How can a small protein grip a mostly helical surface where oily and aromatic side chains lie among charged and polar ones? It has to cover the greasy parts without stranding polar groups away from water. That is the problem posed by this site on a post-transcriptional regulator from Alicyclobacillus, approached here with a 78-residue helical minibinder. All structures and binding effects below are computed predictions, and none is an experimental finding.

Target sequence: MAVDDPLMHPELQPYADQVRWLCEAKVEEFRLMGYDSIDVDSFWAYVCTRLPRPLSLHRLVDVILSAKPNDYMTYVTLGAFRGDLGMPDDV

Starting binder: STKERLEFVAELKREFREDFGEYVEEVVEEIKKIEDKEEKKEMIEKLSKEVERFFEVLEDLELLLELLEEALEEEEEQ

Computed backbone of the complex, before any changes:
Amino acid sequence: MAVDDPLMHPELQPYADQVRWLCEAKVEEFRLMGYDSIDVDSFWAYVCTRLPRPLSLHRLVDVILSAKPNDYMTYVTLGAFRGDLGMPDDV
Amino acid sequence: STKERLEFVAELKREFREDFGEYVEEVVEEIKKIEDKEEKKEMIEKLSKEVERFFEVLEDLELLLELLEEALEEEEEQ
Repeated sequence: MAVDDPLMHPELQPYADQVRWLCEAKVEEFRLMGYDSIDVDSFWAYVCTRLPRPLSLHRLVDVILSAKPNDYMTYVTLGAFRGDLGMPDDV
Repeated sequence: STKERLEFVAELKREFREDFGEYVEEVVEEIKKIEDKEEKKEMIEKLSKEVERFFEVLEDLELLLELLEEALEEEEEQ
């Protein structure tokens, strides 16, 4: 089952370049705070898990700019535990 | 360029403000329909917290604009 890309949604697609740049800016902010292992693709995945429905520009911008390093690192830590297990759908 | 980034953030700020305004109008109309006073109060408090977050995000966008303006001024001095 594929996760929908919010930037493929017609309401949000006109802002795709701006949103991507905003994510890059936020990632650089985290790096300056000492979180230098942060990855833009991983941060975007985090944003997608926090983005509430229905999709809208204000919700997307809010999630990106309101992201806190501690919350992101918790997301990364939990994802690493699941990825380390490498489990398929049924064990 | 810095000037293009300024235009991106300015446009994003404008669209963010307009989109949130439409959301607030919709939520207010839904709150008016609630007859249970406790539920109505709860939804008003939830909206109030969302408005507080909106202004925090708006401040972040304004700070980003100020930083880009300052960077552009430094480029023009060199």

Each mutant is compared with the parent, meaning the best design up to that point.

What happens with R5W, F8K and F20E together? In the binder's first helix, Arg5 rests on the target's Trp21, Phe8 on its Gln18 and Phe20 on its His58.

Result: The changes are predicted to impair binding, and the parent stays. The mutant cannot be placed reliably on the target, so its contacts are unknown. Trading two aromatic rings for charges may remove needed packing, but no single change can be blamed.

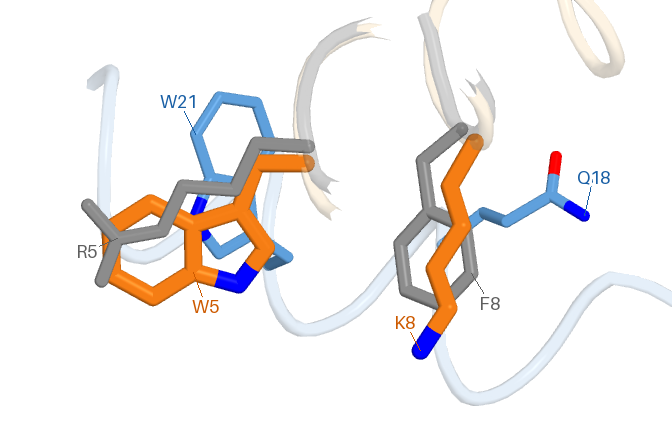
R5W and F8K near target Gln18 and Trp21, with the mutant laid onto the parent's pose; in close-ups, old side chains are gray, new ones orange and target residues blue. Here and below, any dashes link polar atoms that lie close in one sampled model; the text goes by what most predictions agree on, which may be fewer bonds.

What does F8L do alone, putting a smaller hydrophobic side chain where the ring meets target Gln18?

Result: Predicted affinity increases, and this mutant becomes the parent. Leu8 keeps the Gln18 contact, and binder Leu12 now reaches Gln18 too. Leucine may let the helix settle more snugly.

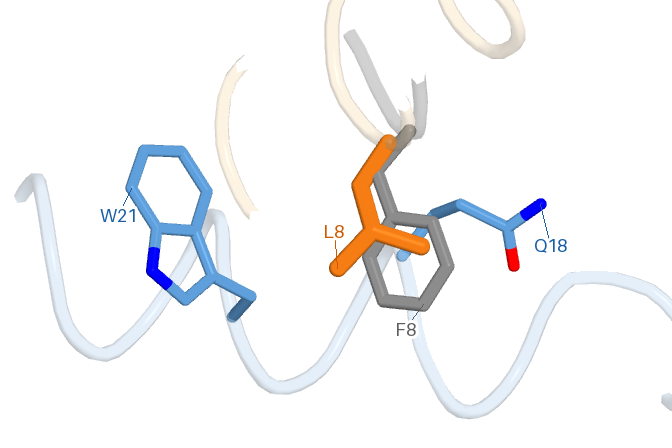
F8L with target Gln18 and Trp21.

How does the pair E15A and A71K fare? Binder Glu15 lies against target Tyr15, while Ala71, in the second helix, has no regular partner on the target.

Result: The modelled interaction gets much stronger, and both changes are carried forward. Ala15 still touches Tyr15, and Lys71 makes no lasting contact. Removing a carboxylate from beside an aromatic ring is a plausible explanation, though the two changes are not separated.

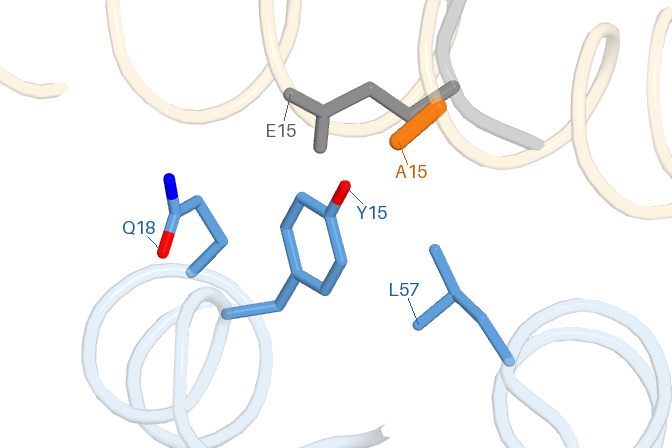
E15A with target Tyr15, Gln18 and Leu57.

What about reversing a charge with D60K? Asp60, in the binder's second helix, only grazes target Leu65.

Result: This is predicted to stabilize the complex, so Lys60 joins the parent. It lies along Leu65 and hydrogen-bonds to target Ser66, while binder Leu61 gains contact with target Val61. Lysine's long carbon chain probably covers the leucine, and its charge may suit a helix that carries the target's Asp62.

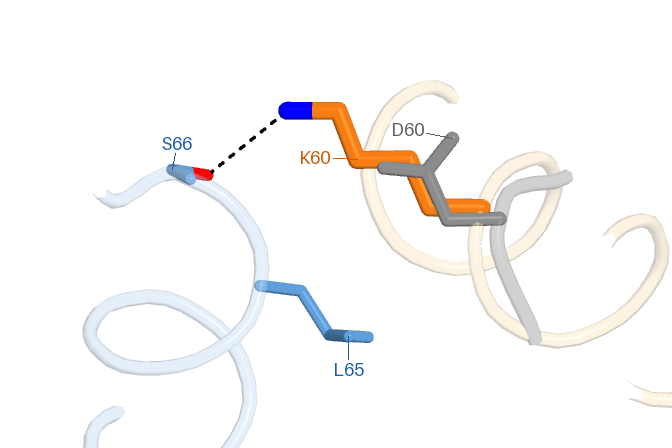
D60K with target Leu65 and Ser66.

What follows from R53L with L64K? Binder Arg53 forms a salt bridge with target Asp62 and a hydrogen bond with Ser66, and binder Leu64 leans on target Trp21.

Result: Predicted affinity decreases sharply, and neither change is kept. Leu53 touches Asp62 but can make neither polar bond. Lys64 contacts Trp21 and Leu22 and forms a salt bridge with target Glu29. The cost could come from losing the arginine's bonds, from putting a charge beside hydrophobic residues, or from both.

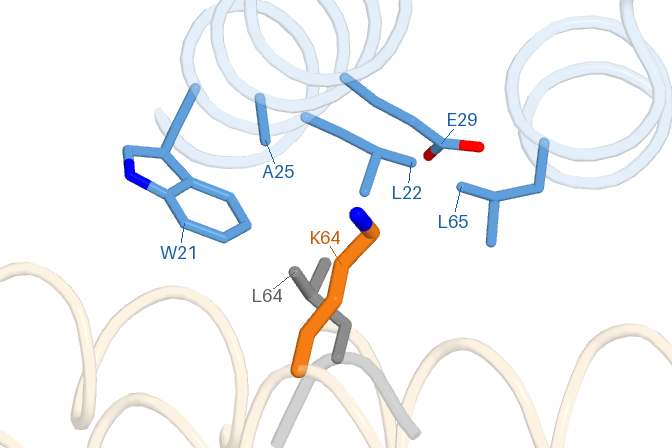
L64K with target Trp21, Leu22, Ala25, Glu29 and Leu65.

And L64M alone, which offers target Trp21 a flexible, uncharged side chain in place of leucine?

Result: Predicted binding is essentially unchanged, so Leu64 remains. Met64 touches both Trp21 and Leu22, but binder Leu61 loses target Val61. Either hydrophobic residue seems able to fill this place.

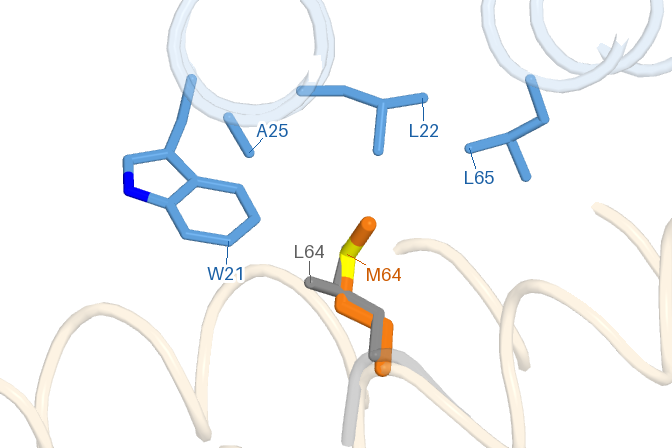
L64M with target Trp21, Leu22, Ala25 and Leu65.

What does L68P do? Leu68, further along the binder's second helix, also sits against target Trp21.

Result: It is predicted to destabilize the complex severely and is dropped. Pro68 has no lasting target contact, binder Leu64 leaves Trp21, and binder Leu12 and Leu61 leave target Val61. Proline lacks the backbone NH that a helix uses for hydrogen bonding, so a distorted helix may explain the widespread loss.

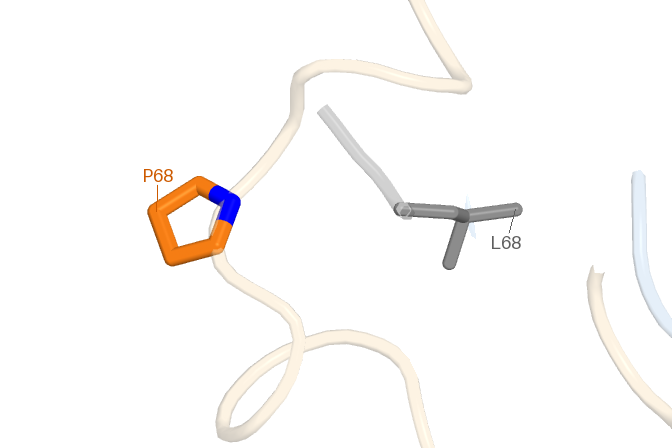
L68P, with the parent binder laid onto the new pose and no target residue near enough to draw.

How does R5A compare, trimming the binder's long arginine beside target Trp21 to a methyl group?

Result: The modelled interaction is about as strong as before, and the parent is retained. Ala5 still touches Trp21. Binder Lys60 switches its hydrogen bond from target Ser66 to the Leu65 backbone, and binder Leu61 loses target Val61. The arginine's charged end apparently adds little.

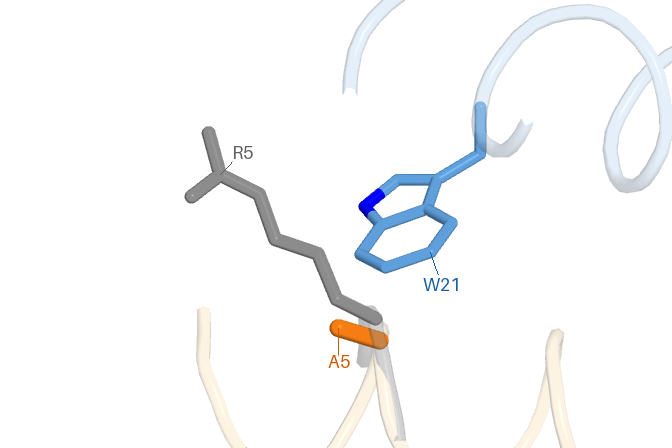
R5A with target Trp21.

What is the effect of F20Y, which adds a hydroxyl to the binder ring lying on target His58?

Result: The change is expected to hurt, so Phe20 stays. Tyr20 still meets His58, but binder Leu8 loses target Trp21, and Lys60 again trades Ser66 for the Leu65 backbone. The hydroxyl gains no hydrogen bond to the target and may be awkward to accommodate, though the contacts give no clear cause.

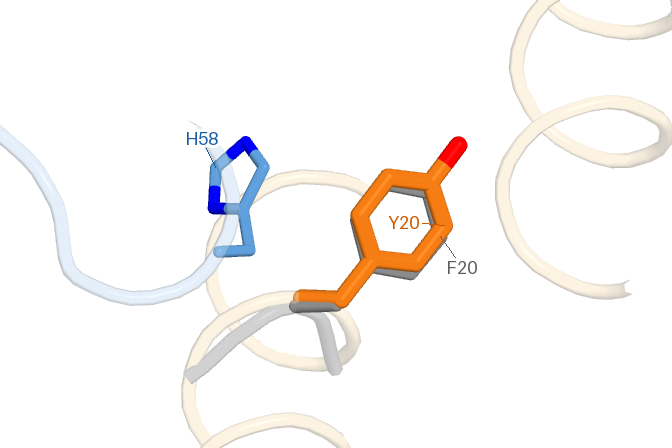
F20Y with target His58.

What about A15V, a modest enlargement of the binder alanine facing target Tyr15?

Result: The modelled interaction gets much weaker, and alanine is kept. Val15 touches both Tyr15 and target Leu57, yet binder Glu11 loses its hydrogen bond to target Gln18, and Arg53 and Lys60 lose theirs to Ser66. A branched side chain may wedge the partners apart, and valine also suits helices less well. An added contact need not be a gain.

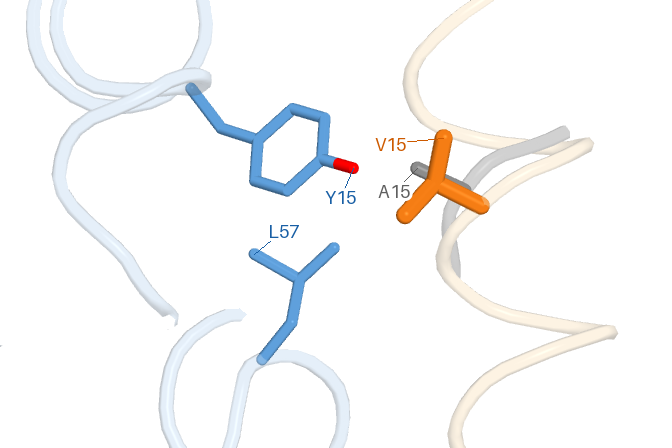
A15V with target Tyr15 and Leu57.

How do R5E, F16W and V57E act together? Binder Arg5 touches target Trp21, Phe16 covers His58 and Val61, and Val57 sits among target Val61, Asp62 and Leu65.

Result: The trio is predicted to impair binding and is set aside. Glu5 hydrogen-bonds to Trp21, and Trp16 keeps the old ring's partners. Glu57 loses Val61 and brings its negative charge close to Asp62, while binder Lys60 lets go of Leu65 and Ser66. Repulsion is a likely contributor, but its share is unknown.

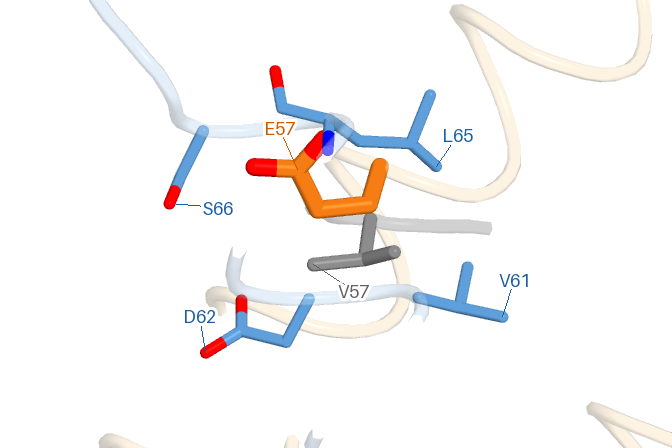
V57E with target Val61, Asp62, Leu65 and Ser66.

What happens with L8K? In the present parent, binder Leu8 contacts both Gln18 and Trp21 of the target.

Result: Predicted affinity decreases, leaving Leu8 in place. Lys8 keeps both partners, but binder Val9, Leu64 and Leu68 all lose Trp21. A charge here seems to unsettle the hydrophobic cluster around the tryptophan.

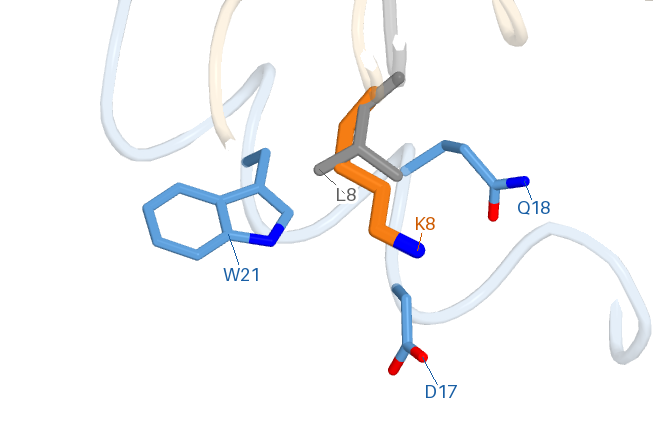
L8K with target Asp17, Gln18 and Trp21.

How does A15R fare, putting a long, positive side chain where the binder's alanine meets target Tyr15?

Result: It is expected to hurt greatly and is not adopted. Arg15 hydrogen-bonds to Tyr15, but binder Leu8 loses Trp21, and the Glu11 bond to Gln18 and the Lys60 bond to Ser66 disappear. Since valine also does poorly, limited room is the likeliest shared reason.

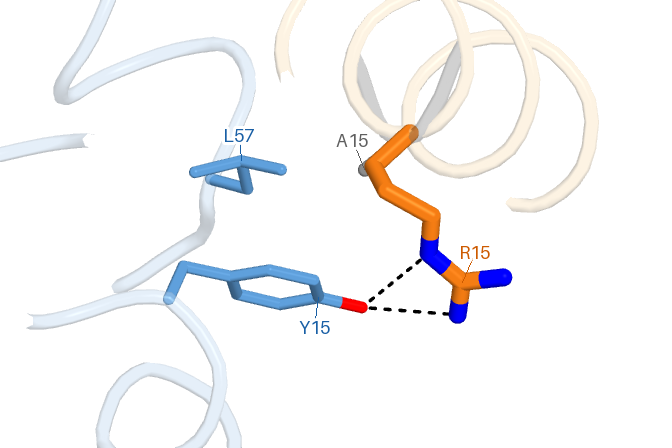
A15R with target Tyr15 and Leu57.

And L8R, which presents a guanidinium group instead of leucine to target Gln18 and Trp21?

Result: The complex is predicted to be strongly destabilized, so the parent stands. Arg8 touches both residues, but binder Val9, Leu64 and Leu68 again come away from Trp21. With leucine ahead of phenylalanine, lysine and arginine, this position appears to prefer a compact hydrophobic group.

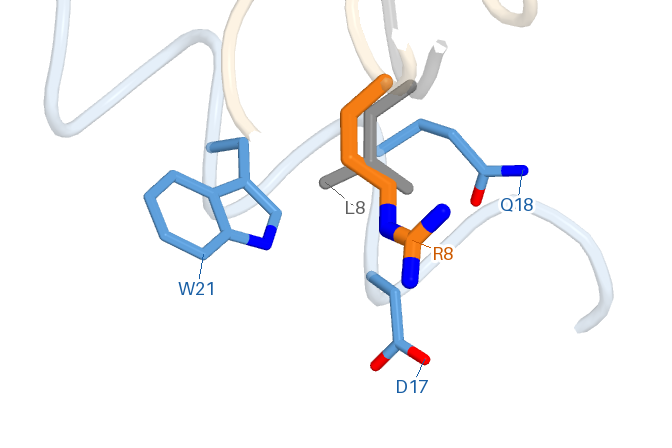
L8R with target Asp17, Gln18 and Trp21.

What comes of combining R5A, V9S and L67Q? Binder Arg5 and Val9 both touch target Trp21, whereas Leu67 has no consistent contact with the target.

Result: The combination is predicted to improve binding, and all three changes enter the parent. Ala5 and Ser9 stay against Trp21, and Gln67 remains off the interface. Binder Leu8 gains target Asp17, while Leu61 loses target Val61. R5A was neutral alone, so the benefit presumably involves one or both of the other changes, but the contacts do not explain it.

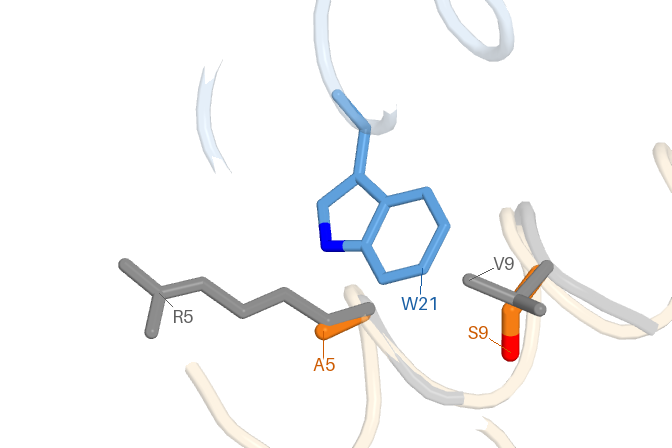
R5A and V9S with target Trp21.

What does one extra carbon do in V57I, where the binder's valine meets target Val61, Asp62 and Leu65?

Result: Predicted affinity hardly moves, and Val57 stays. Ile57 contacts Asp62 and Leu65 but no longer Val61. Either branched hydrophobic residue seems acceptable.

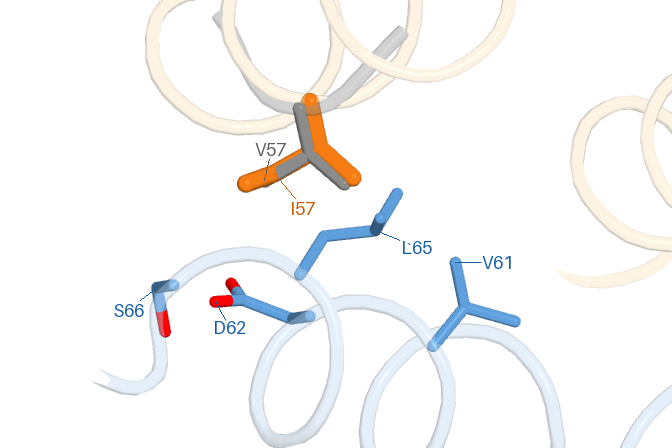
V57I with target Val61, Asp62, Leu65 and Ser66.

How does L64M behave in this newer parent, where binder Leu64 still rests on target Trp21?

Result: Once more the modelled interaction holds level, and leucine is retained. Met64 now moves from Trp21 to target Leu22 and Leu65, apparently exchanging one hydrophobic contact surface for another of similar value.

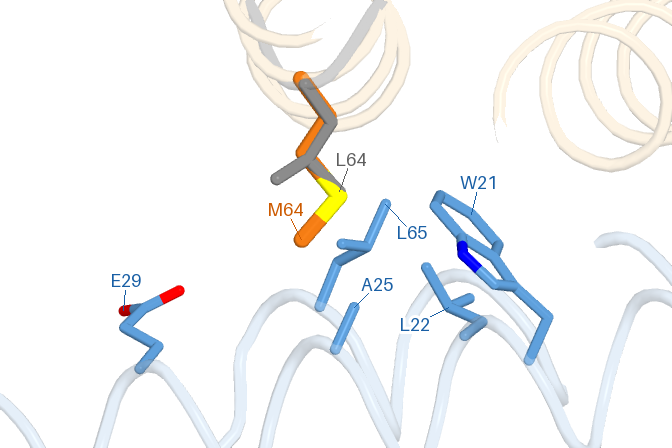
L64M with target Trp21, Leu22, Ala25, Glu29 and Leu65.

What about Y23L, which swaps the binder's aromatic ring on target His58 for an aliphatic side chain?

Result: The swap is predicted to impair binding severely and is discarded. No dependable binding arrangement emerges, so new contacts cannot be described. Tyrosine's broad, flat ring may give the histidine support that leucine cannot.

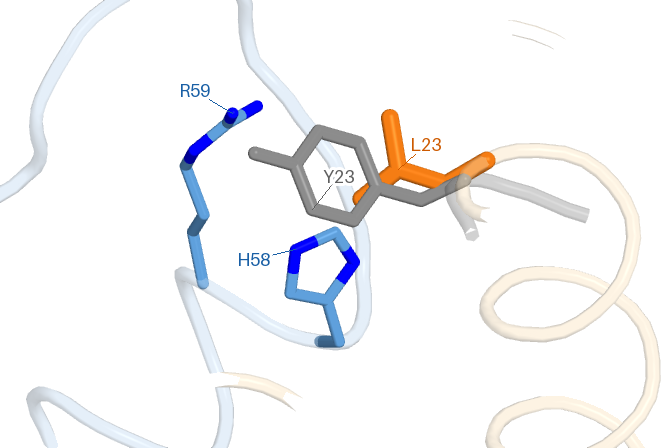
Y23L near target His58 and Arg59, with the mutant laid onto the parent's pose.

What happens when A5M lengthens the binder's alanine beside target Trp21?

Result: The modelled interaction gets weaker, so Ala5 remains. Met5 only brushes Trp21. Binder Leu64 and Leu68 gain target Ala25, while Leu12 loses target Leu57 and Val61, and Arg53 no longer packs against Asp62. The binder seems to shift, though length alone cannot be the reason, since arginine matched alanine in an earlier parent.

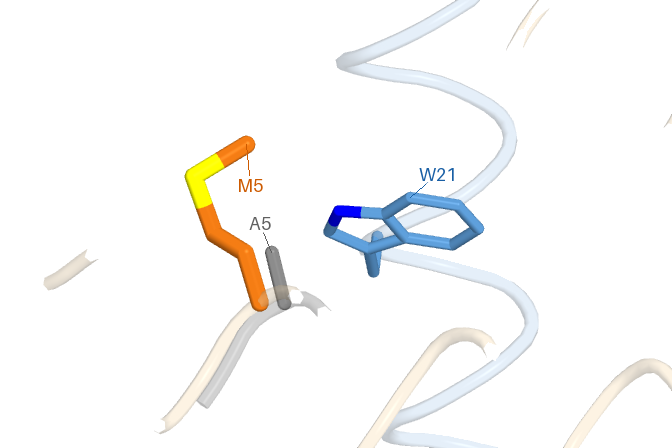
A5M with target Trp21.

The best design overall carries R5A, F8L, V9S, E15A, D60K, L67Q and A71K. It is predicted to bind far better than the starting binder, and its interface is modelled with confidence.

Final binder: STKEALELSAELKRAFREDFGEYVEEVVEEIKKIEDKEEKKEMIEKLSKEVERFFEVLEKLELLLEQLEEKLEEEEEQ

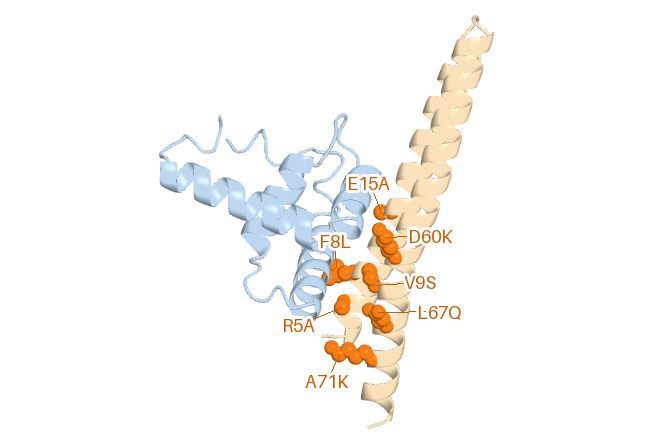
The final complex, with the target pale blue, the binder pale orange and the side chains that differ from the start as orange spheres.

What, then, does this target want from a binder? Around its Trp21, the predictions favor leucine at binder position 8, leucine or methionine at 64, and an unbroken helix carrying Leu68, with small residues sufficient at 5 and 9. Facing its Tyr15, they favor alanine at 15. Around its His58, they favor phenylalanine at 20 and tyrosine at 23. Binder Leu12 and Phe16, which cover target Val61, and Asp19, which hydrogen-bonds to His58 and the nearby backbone, also carry the modelled interface, though none is tested alone.

Along the target's Asp62, Leu65 and Ser66, the predictions favor lysine at binder position 60 and valine or isoleucine at 57, and they are consistent with keeping the Arg53 salt bridge. They argue against a positive charge at 8, bulk at 15, methionine at 5, proline at 68 and, less certainly, an acidic side chain beside the target's Asp62.